# Minibinder mutations against a Planctomycetota helix-turn-helix domain protein

The target is a helix-turn-helix domain protein from unclassified Planctomycetota.

Target sequence: MTIEDLCQRMAALGNPSRMEIYRLLVRAGRPGLSVASVQERVGIPASTLSHHLRRLVEVGLVLQERTGTTLLCSADFAVMEATFALFAAECCADEPETSRCDTSSGKCC

Starting binder sequence: SGEHVERLLRMLSRLERRLERELREGAADPAAVREFIGMIRKMKRKIEENPEETEAFLRAFEGNPARAQRAAFAYALELLNS

Co-folded model of the target and the binder:
Amino acid sequence: MTIEDLCQRMAALGNPSRMEIYRLLVRAGRPGLSVASVQERVGIPASTLSHHLRRLVEVGLVLQERTGTTLLCSADFAVMEATFALFAAECCADEPETSRCDTSSGKCC
Amino acid sequence: SGEHVERLLRMLSRLERRLERELREGAADPAAVREFIGMIRKMKRKIEENPEETEAFLRAFEGNPARAQRAAFAYALELLNS
């Protein structure tokens, strides 16, 4: 994941409706929610929801899977974990406050 | 504030500075970078307003890093919605 990919994904969450949709899917976990369930909880028109979901899928934050007539939406937890891995990497990189870990010899985490 | 909160705030500050550098060096999508910087700043403010709540949350998942990552991201999104 590049920093540009991360910025695009986070900017997609700058819209309040897309943020709420994503939050619901993260809380639902790997099983996700049907599009109908998401619509019911968010309370927006179907065409508006479809537009927001398409944007979230395009940036990689949401996965969609069709099972019969049901379209299931779920958060991409690998993307979420990669975001936290980027934060975690910063704690050990060239942070001066970890001097005992990075004395002359290098890094720790 | 506690040890987990201090580490998180340092991580967020480092990411913020990296993104500021991206803007100086000619980011391909500067609007997306600015949006993300704003989100990071809001997260830092929310954490600083009640660091003990965040510390307790982070400590609760200390022994399960995979579950902690999902829970921490959900918590960050909650902060941004508050």

Every statement about binding here rests on scoring predicted structures, so both the structures and the outcomes are computed rather than measured.

## Binder helices 2 and 4

Met39→Gln is predicted to impair binding relative to the starting binder, the initial reference. The methionine, in helix 2, lies against the target's Met10 and Leu13. Glutamine stays on Met10 and hydrogen-bonds to its backbone, but leaves Leu13. Salt bridges from the binder's Arg14 and Arg70 also disappear, so the cost may arise partly away from the mutation.

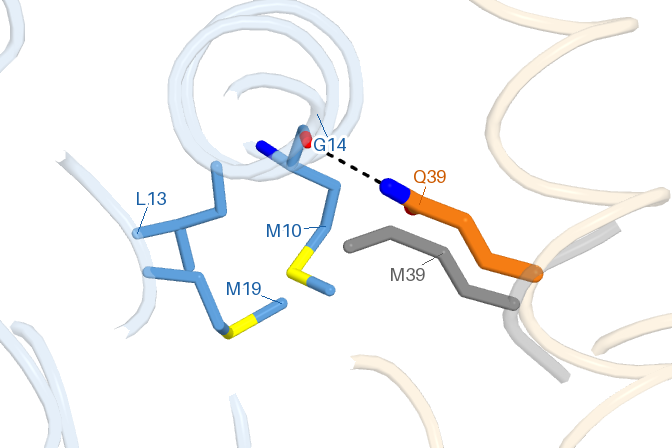
Met39→Gln beside the target's Met10, Leu13 and Gly14, with the old side chain in gray, the new one in orange and target residues in blue. Each close-up shows one of several predicted models, with close polar atoms joined by dashes; a bond that most other predictions lack is treated as absent in the text.

With Ala74→Phe, predicted binding is improved, and this design becomes the reference. The alanine in helix 4 only grazes the target's Val26, whereas the ring rests on both Val26 and Met80. It probably buries hydrophobic surface that a methyl group cannot reach. The binder's Phe36 also gains contact with the target's Phe87.

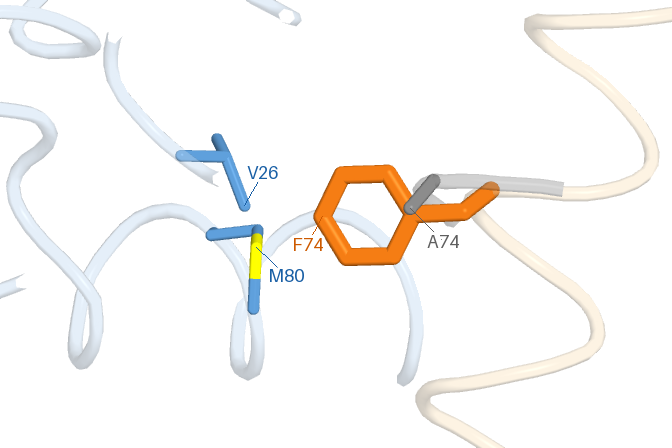
Ala74→Phe with the target's Val26 and Met80.

Ala32→Phe is expected to hurt. The small helix 2 side chain sits on the target's Cys7 and Gln8, while the ring touches Gln8 and Ala11. The binder shifts, and its Met39 and Ala72 lose the target's Leu13 and Phe84, respectively. The helices may approach too closely here to admit a ring.

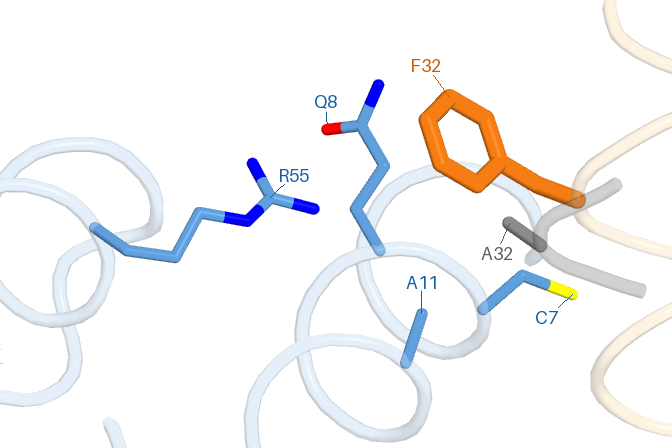
Ala32→Phe near the target's Cys7, Gln8 and Ala11.

The design combining Arg18→Met, Glu35→Ala and Glu78→Lys is far inferior by the score. In helix 1, methionine keeps the arginine's contact with the target's Ile3 and adds Glu90. In helix 2, alanine gives up most of the glutamate's contact with the target's Ala11. In helix 4, lysine cannot maintain the glutamate's salt bridge to the target's Arg23. The binder also moves. Charge reversal is a plausible contributor, but the three effects cannot be separated.

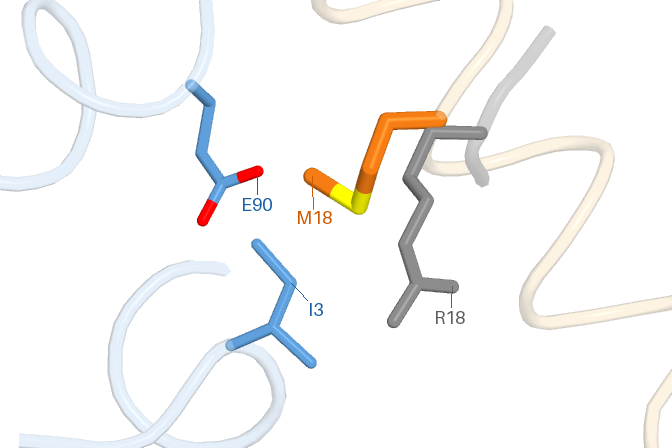
Arg18→Met with the target's Ile3 and Glu90.

Met39→Gln, now in the binder carrying Phe74, leaves predicted binding essentially unchanged, and the reference stays. Methionine here touches the target's Met10, Leu13 and Gly14. Glutamine again keeps only Met10 and bonds to its backbone. Trading packing for a hydrogen bond appears to break even this time, which suggests that the balance depends on the surrounding interface.

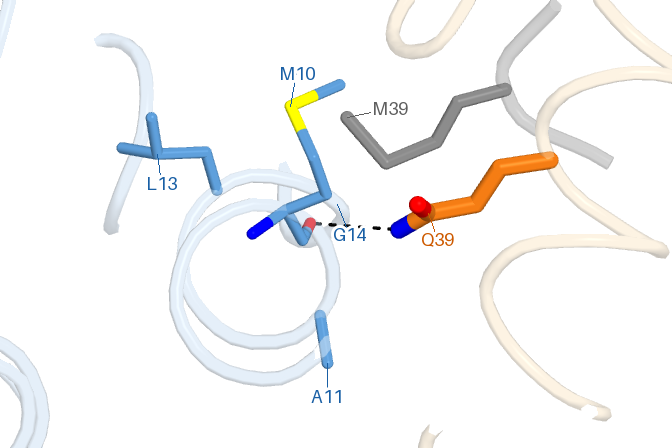
Met39→Gln among the target's Met10, Ala11, Leu13 and Gly14.

Together, Leu19→Lys, Arg70→Ala and Phe73→Met are predicted to be very harmful. In the reference, Leu19 of helix 1 covers the target's Ile3, while in helix 4 Arg70 meets the target's Met80 and Phe73 meets Met80 and Phe84. The variant has no reliable placement on the target, so its contacts are unknown. Disturbing both hydrophobic patches at once may be too much, though no one mutation can be blamed.

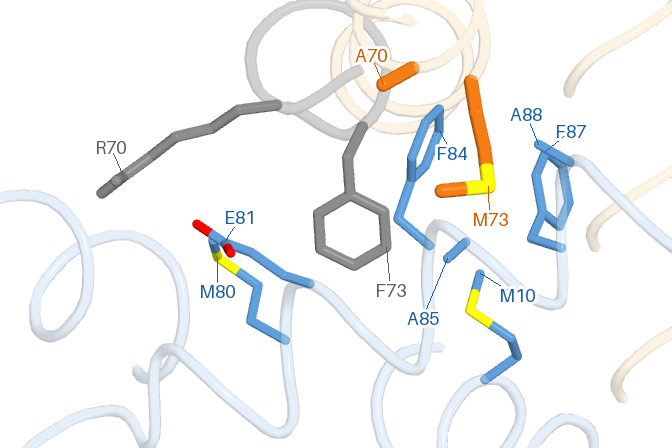
Phe73→Met and Arg70→Ala, overlaid on the reference pose near the target's Met80, Phe84 and Phe87.

Predicted binding is reduced by Glu35→Asp, Phe74→Arg and Glu78→Arg in combination. Aspartate preserves the contact with the target's Ala11. Arg74, however, only brushes the target's Val26 where the ring covered Val26 and Met80, and Arg78 forms no lasting contact in place of the salt bridge to the target's Arg23. Either helix 4 mutation could account for the decline, since one puts charge against a nonpolar patch and the other puts positive charge near an arginine.

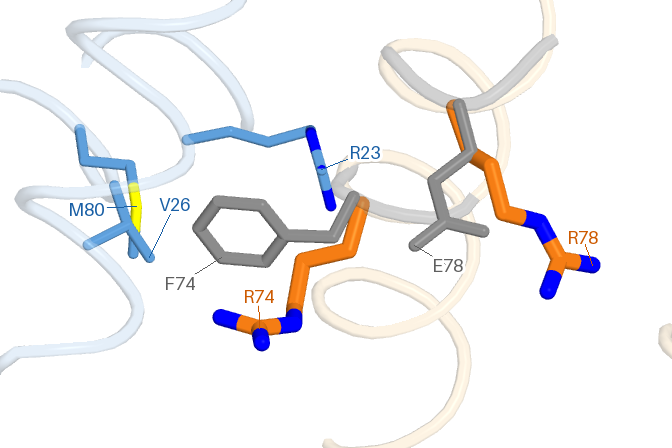
Phe74→Arg and Glu78→Arg with the target's Arg23, Val26 and Met80.

Met39→Lys is predicted to impair binding severely. The methionine's contacts with the target's Met10, Leu13 and Gly14 give way to a complex too uncertain to interpret. Since neutral glutamine can be tolerated here, the likely problem is charge rather than polarity: lysine would have to shed water in a largely nonpolar site.

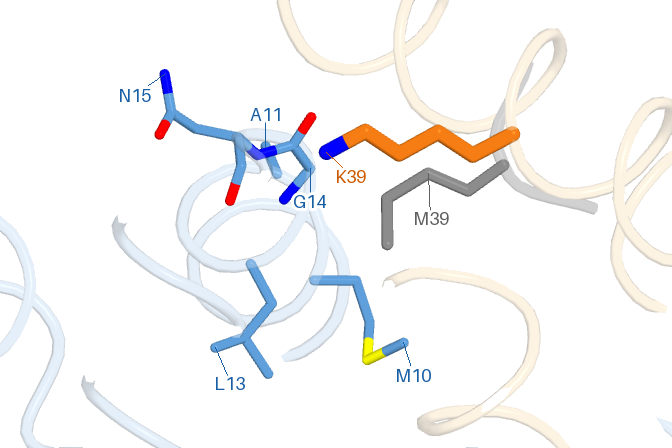
Met39→Lys, overlaid on the reference pose beside the target's Met10, Leu13 and Gly14.

## Binder helix 1, the following loop and helix 2

Met11→Phe is inferior by the score. The helix 1 methionine touches the target's Cys91, and the ring keeps this contact while adding Phe87. Elsewhere, the binder's Ala72 loses the target's Phe84, but its Glu22 and Phe73 gain contacts. These changes do not clearly explain the result.

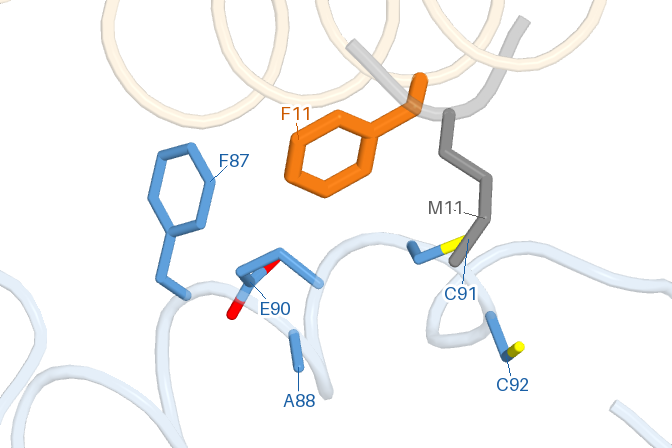
Met11→Phe near the target's Phe87, Cys91 and Cys92.

The set Glu22→Arg, Asp29→Ala and Phe61→His is expected to help, and all three pass into the new reference. Glu22 in helix 1 sits unfavorably close to the target's Glu4. Arginine turns that like-charge pair into a salt bridge and also lies against the target's Ile3. In the loop, Ala29 touches the target's Gln8 where aspartate made a hydrogen bond, while position 61 in helix 3 has no consistent target contact either way. The charge swap is the most natural explanation, although this design does not isolate it.

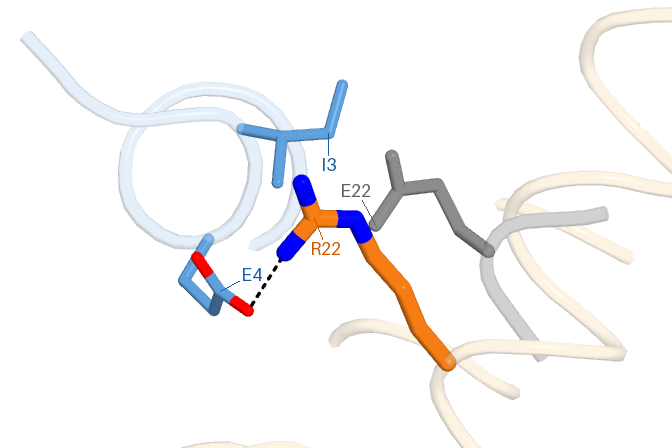
Glu22→Arg with the target's Ile3 and Glu4.

Val33→Leu is predicted to be harmful. Valine in helix 2 sits against the target's Cys7, which leucine hardly reaches despite being longer. The binder's Ala29 and Ala32 both lose the target's Gln8 as well. The differently branched side chain seems to loosen the fit along this stretch.

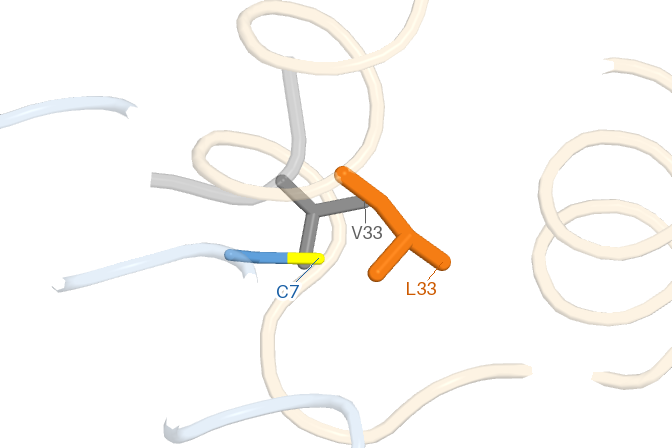
Val33→Leu beside the target's Cys7.

With Arg18→Phe, Ala32→Ile and Glu35→Gly, predicted binding is reduced. Phe18 touches the target's Ile3 and Glu90 but cannot make the arginine's salt bridge to Glu90. Ile32 retains the target's Cys7 and Gln8, while Gly35 lets go of Ala11. The binder shifts, breaking the link between its Arg22 and the target's Glu4. The lost salt bridges, extra bulk at 32 and glycine's poor helix propensity could all contribute.

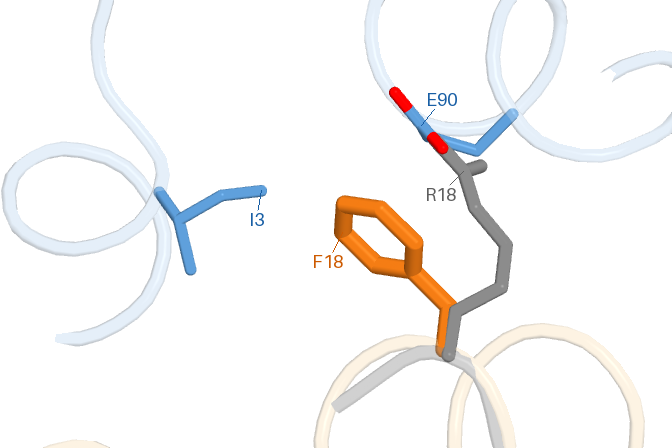
Arg18→Phe with the target's Ile3 and Glu90, with the old binder overlaid on the new pose.

## Binder helix 4

Leu80→Val is superior by the score and is carried forward. Leucine, near the binder's C-terminus, makes only marginal contact with the target's Met19, and valine has no stable target contact at all. The new contacts lie elsewhere: the binder's Glu78 reaches the target's Met19, Asn81 reaches Gly14, and Arg14 hydrogen-bonds to the backbone of Cys91. Any benefit is probably indirect, perhaps from a small adjustment in how the helix sits.

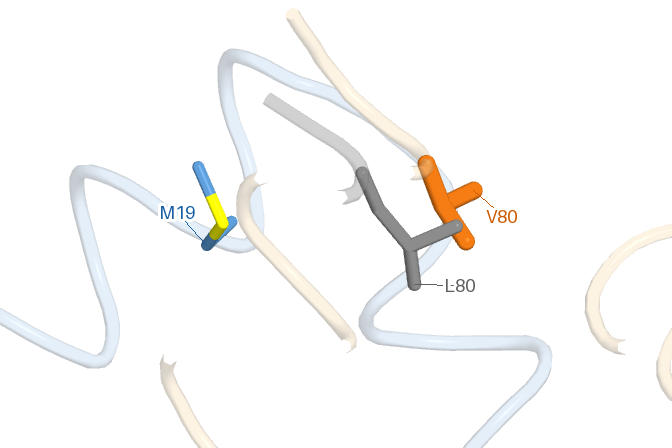
Leu80→Val near the target's Met19.

Phe74→Glu is predicted to impair binding. In the current reference the ring leans on the target's Tyr22, and glutamate finds no lasting partner there. The binder's Glu78 and Asn81 also lose the target's Met19. Taken with the alanine and arginine variants, this suggests that the site favors a large hydrophobic side chain.

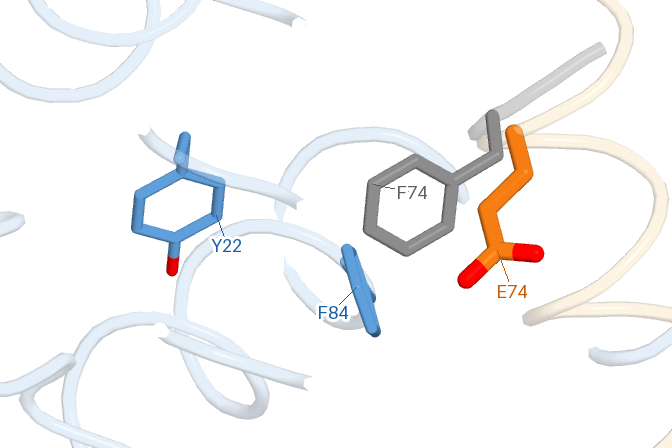
Phe74→Glu with the target's Tyr22 and Phe84.

Glu78→Pro is expected to hurt greatly. Glutamate touches the target's Met19 and Arg23 and forms a salt bridge with the latter, whereas proline retains only Met19. Proline also lacks the amide hydrogen that a helix needs. Distortion of the helix end could explain why the binder's Asn81 loses both its hydrogen bond to the target's Leu13 backbone and its contact with Gly14.

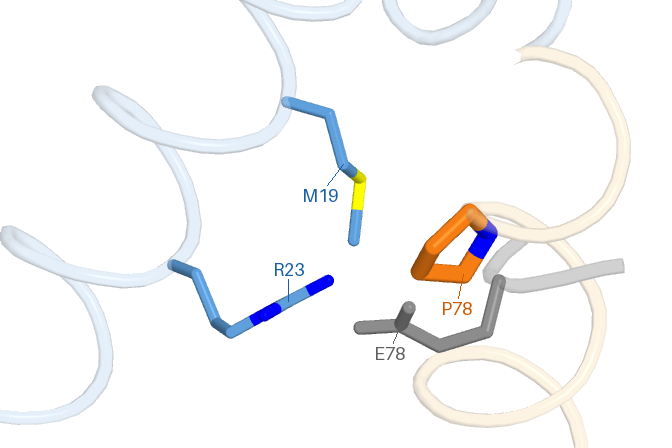
Glu78→Pro beside the target's Met19 and Arg23.

## The target's N-terminal helix and its Glu90–Glu95 stretch

Ala32→Phe, applied to the current reference, is again inferior by the score. This time the ring keeps the alanine's contacts with the target's Cys7 and Gln8 and adds Ala11. The neighboring binder residue Ala29 loses the target's Gln8, however, and more distant contacts with Met19 and Glu95 also go. A bulky residue here may gain local contact at the expense of the overall fit.

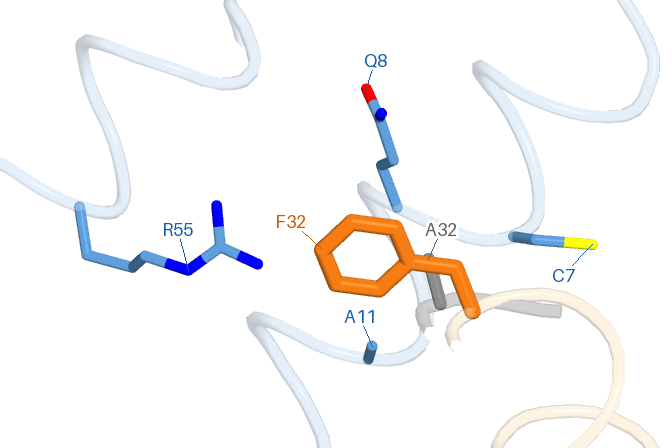
Ala32→Phe against the target's Cys7, Gln8 and Ala11.

Predicted binding is sharply reduced when Arg18→Glu, Leu19→Glu and Arg70→Thr are combined. In the reference, these residues supply, in order, a salt bridge to the target's Glu90, cover for Ile3 and contact with Phe84. No dependable pose emerges for the variant. Glu18 would presumably repel Glu90, and Glu19 would put charge on a hydrophobic residue, but their individual costs and that of Thr70 are unknown.

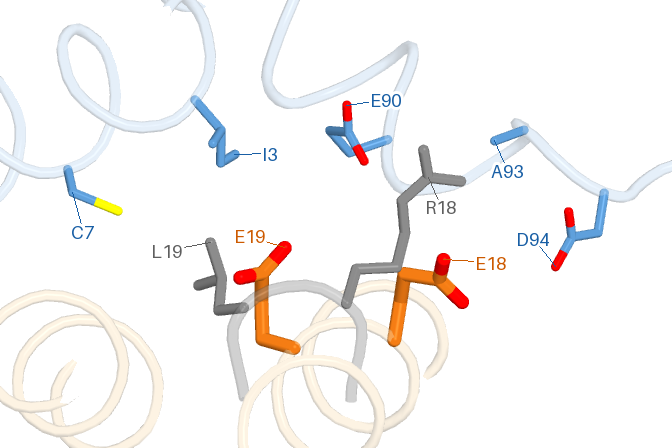
Arg18→Glu and Leu19→Glu near the target's Ile3, Glu90 and Asp94.

Phe36→Ile is predicted to be very harmful. The helix 2 ring contacts the target's Leu6, Cys7, Met10 and Phe87, spanning two target helices. Isoleucine keeps Cys7 and Met10 and adds Ala11, but misses Leu6 and Phe87. The binder's Ala29 and Ala32 also come away from the target's Gln8. Hydrophobicity alone appears insufficient here without the ring's reach and flat shape.

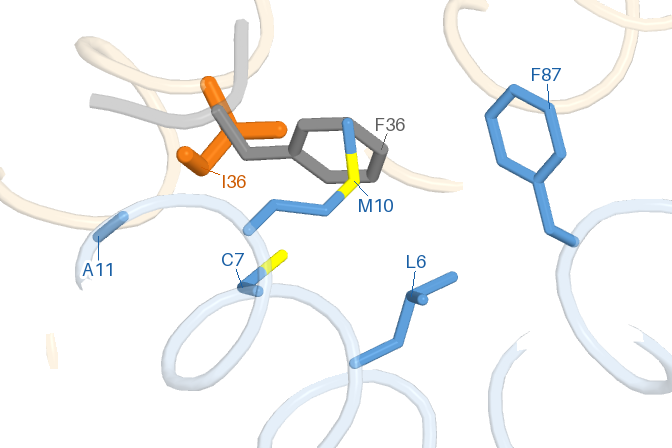
Phe36→Ile among the target's Leu6, Cys7, Met10, Ala11 and Phe87.

Arg14→Asn, Met39→Gln and Glu78→Asp are together predicted to improve binding, and this design becomes the reference. Asn14 touches the target's Asp94, giving up the arginine's salt bridge to Glu95 and hydrogen bond to the Cys91 backbone. The pose shifts, and the binder's Arg7 and Arg10 now pair with that same Glu95. Gln39 makes its usual hydrogen bond to the target's Met10 backbone, and Asp78 preserves the salt bridge to Arg23. The new charge pairs on helix 1 may underlie the gain, but no single mutation can be credited. Gln39 alone gave no improvement in earlier references.

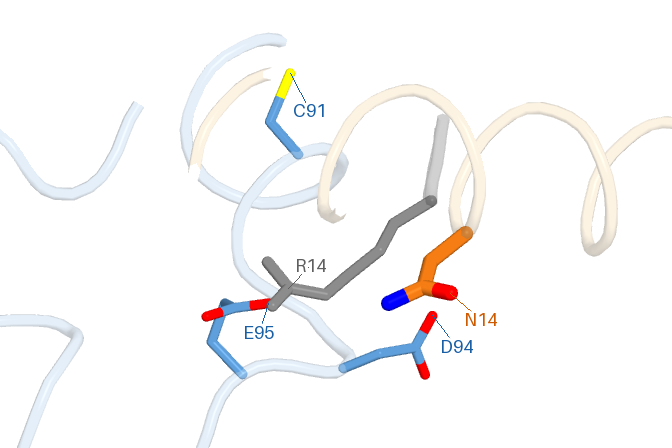
Arg14→Asn with the target's Cys91, Asp94 and Glu95.

## The resulting complex

That last design is the best overall. It is far superior to the starting binder by the score, and its interface is predicted with confidence. It carries Arg14→Asn, Glu22→Arg, Asp29→Ala, Met39→Gln, Phe61→His, Ala74→Phe, Glu78→Asp and Leu80→Val.

Final binder sequence: SGEHVERLLRMLSNLERRLERRLREGAAAPAAVREFIGQIRKMKRKIEENPEETEAFLRAHEGNPARAQRAAFFYALDLVNS

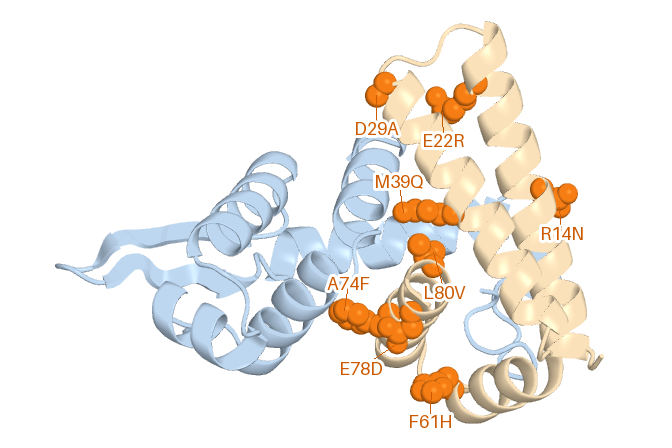
The whole final complex, with the target in pale blue, the binder in pale orange and side chains that differ from the start as orange spheres.

## What the predictions favor against this target

The predictions favor an aromatic core. The binder's Phe36 spans the target's Leu6, Cys7, Met10 and Phe87, and Phe74 covers Met19, Tyr22, Arg23, Val26 and Phe84. Single mutations support a ring at both positions. The binder's Phe73 and Leu77 extend this core over the target's Met10 and Leu13, and its Leu19 covers Ile3, though none of these three is tested alone.

Against the target's Cys7 and Gln8, compact binder side chains are preferred: alanine at 32 and valine at 33. Methionine also fares better than phenylalanine at binder position 11, and valine better than leucine at 80, so added bulk is no general advantage. Binder position 39 suits a neutral residue, either methionine or, depending on context, glutamine.

Around the core, the favored designs complement the target's charges. Helix 1 offers Arg22 to the target's Glu4, Arg18 to Glu90 and Asp94, and Arg7 and Arg10 to Glu95. Helix 4 offers an acid at 78 to the target's Arg23, and ends with Asn81 hydrogen-bonding to the backbone of Leu13 and Asn15. Evidence for the charge pairs comes mostly from combined mutations and modelled contacts.

The predictions argue against lysine at binder position 39, charge at 74, proline at 78, a ring at 32 and isoleucine in place of the ring at 36. Less directly, they also disfavor charge at 19, an acid at 18 or 22, and a basic residue at 78.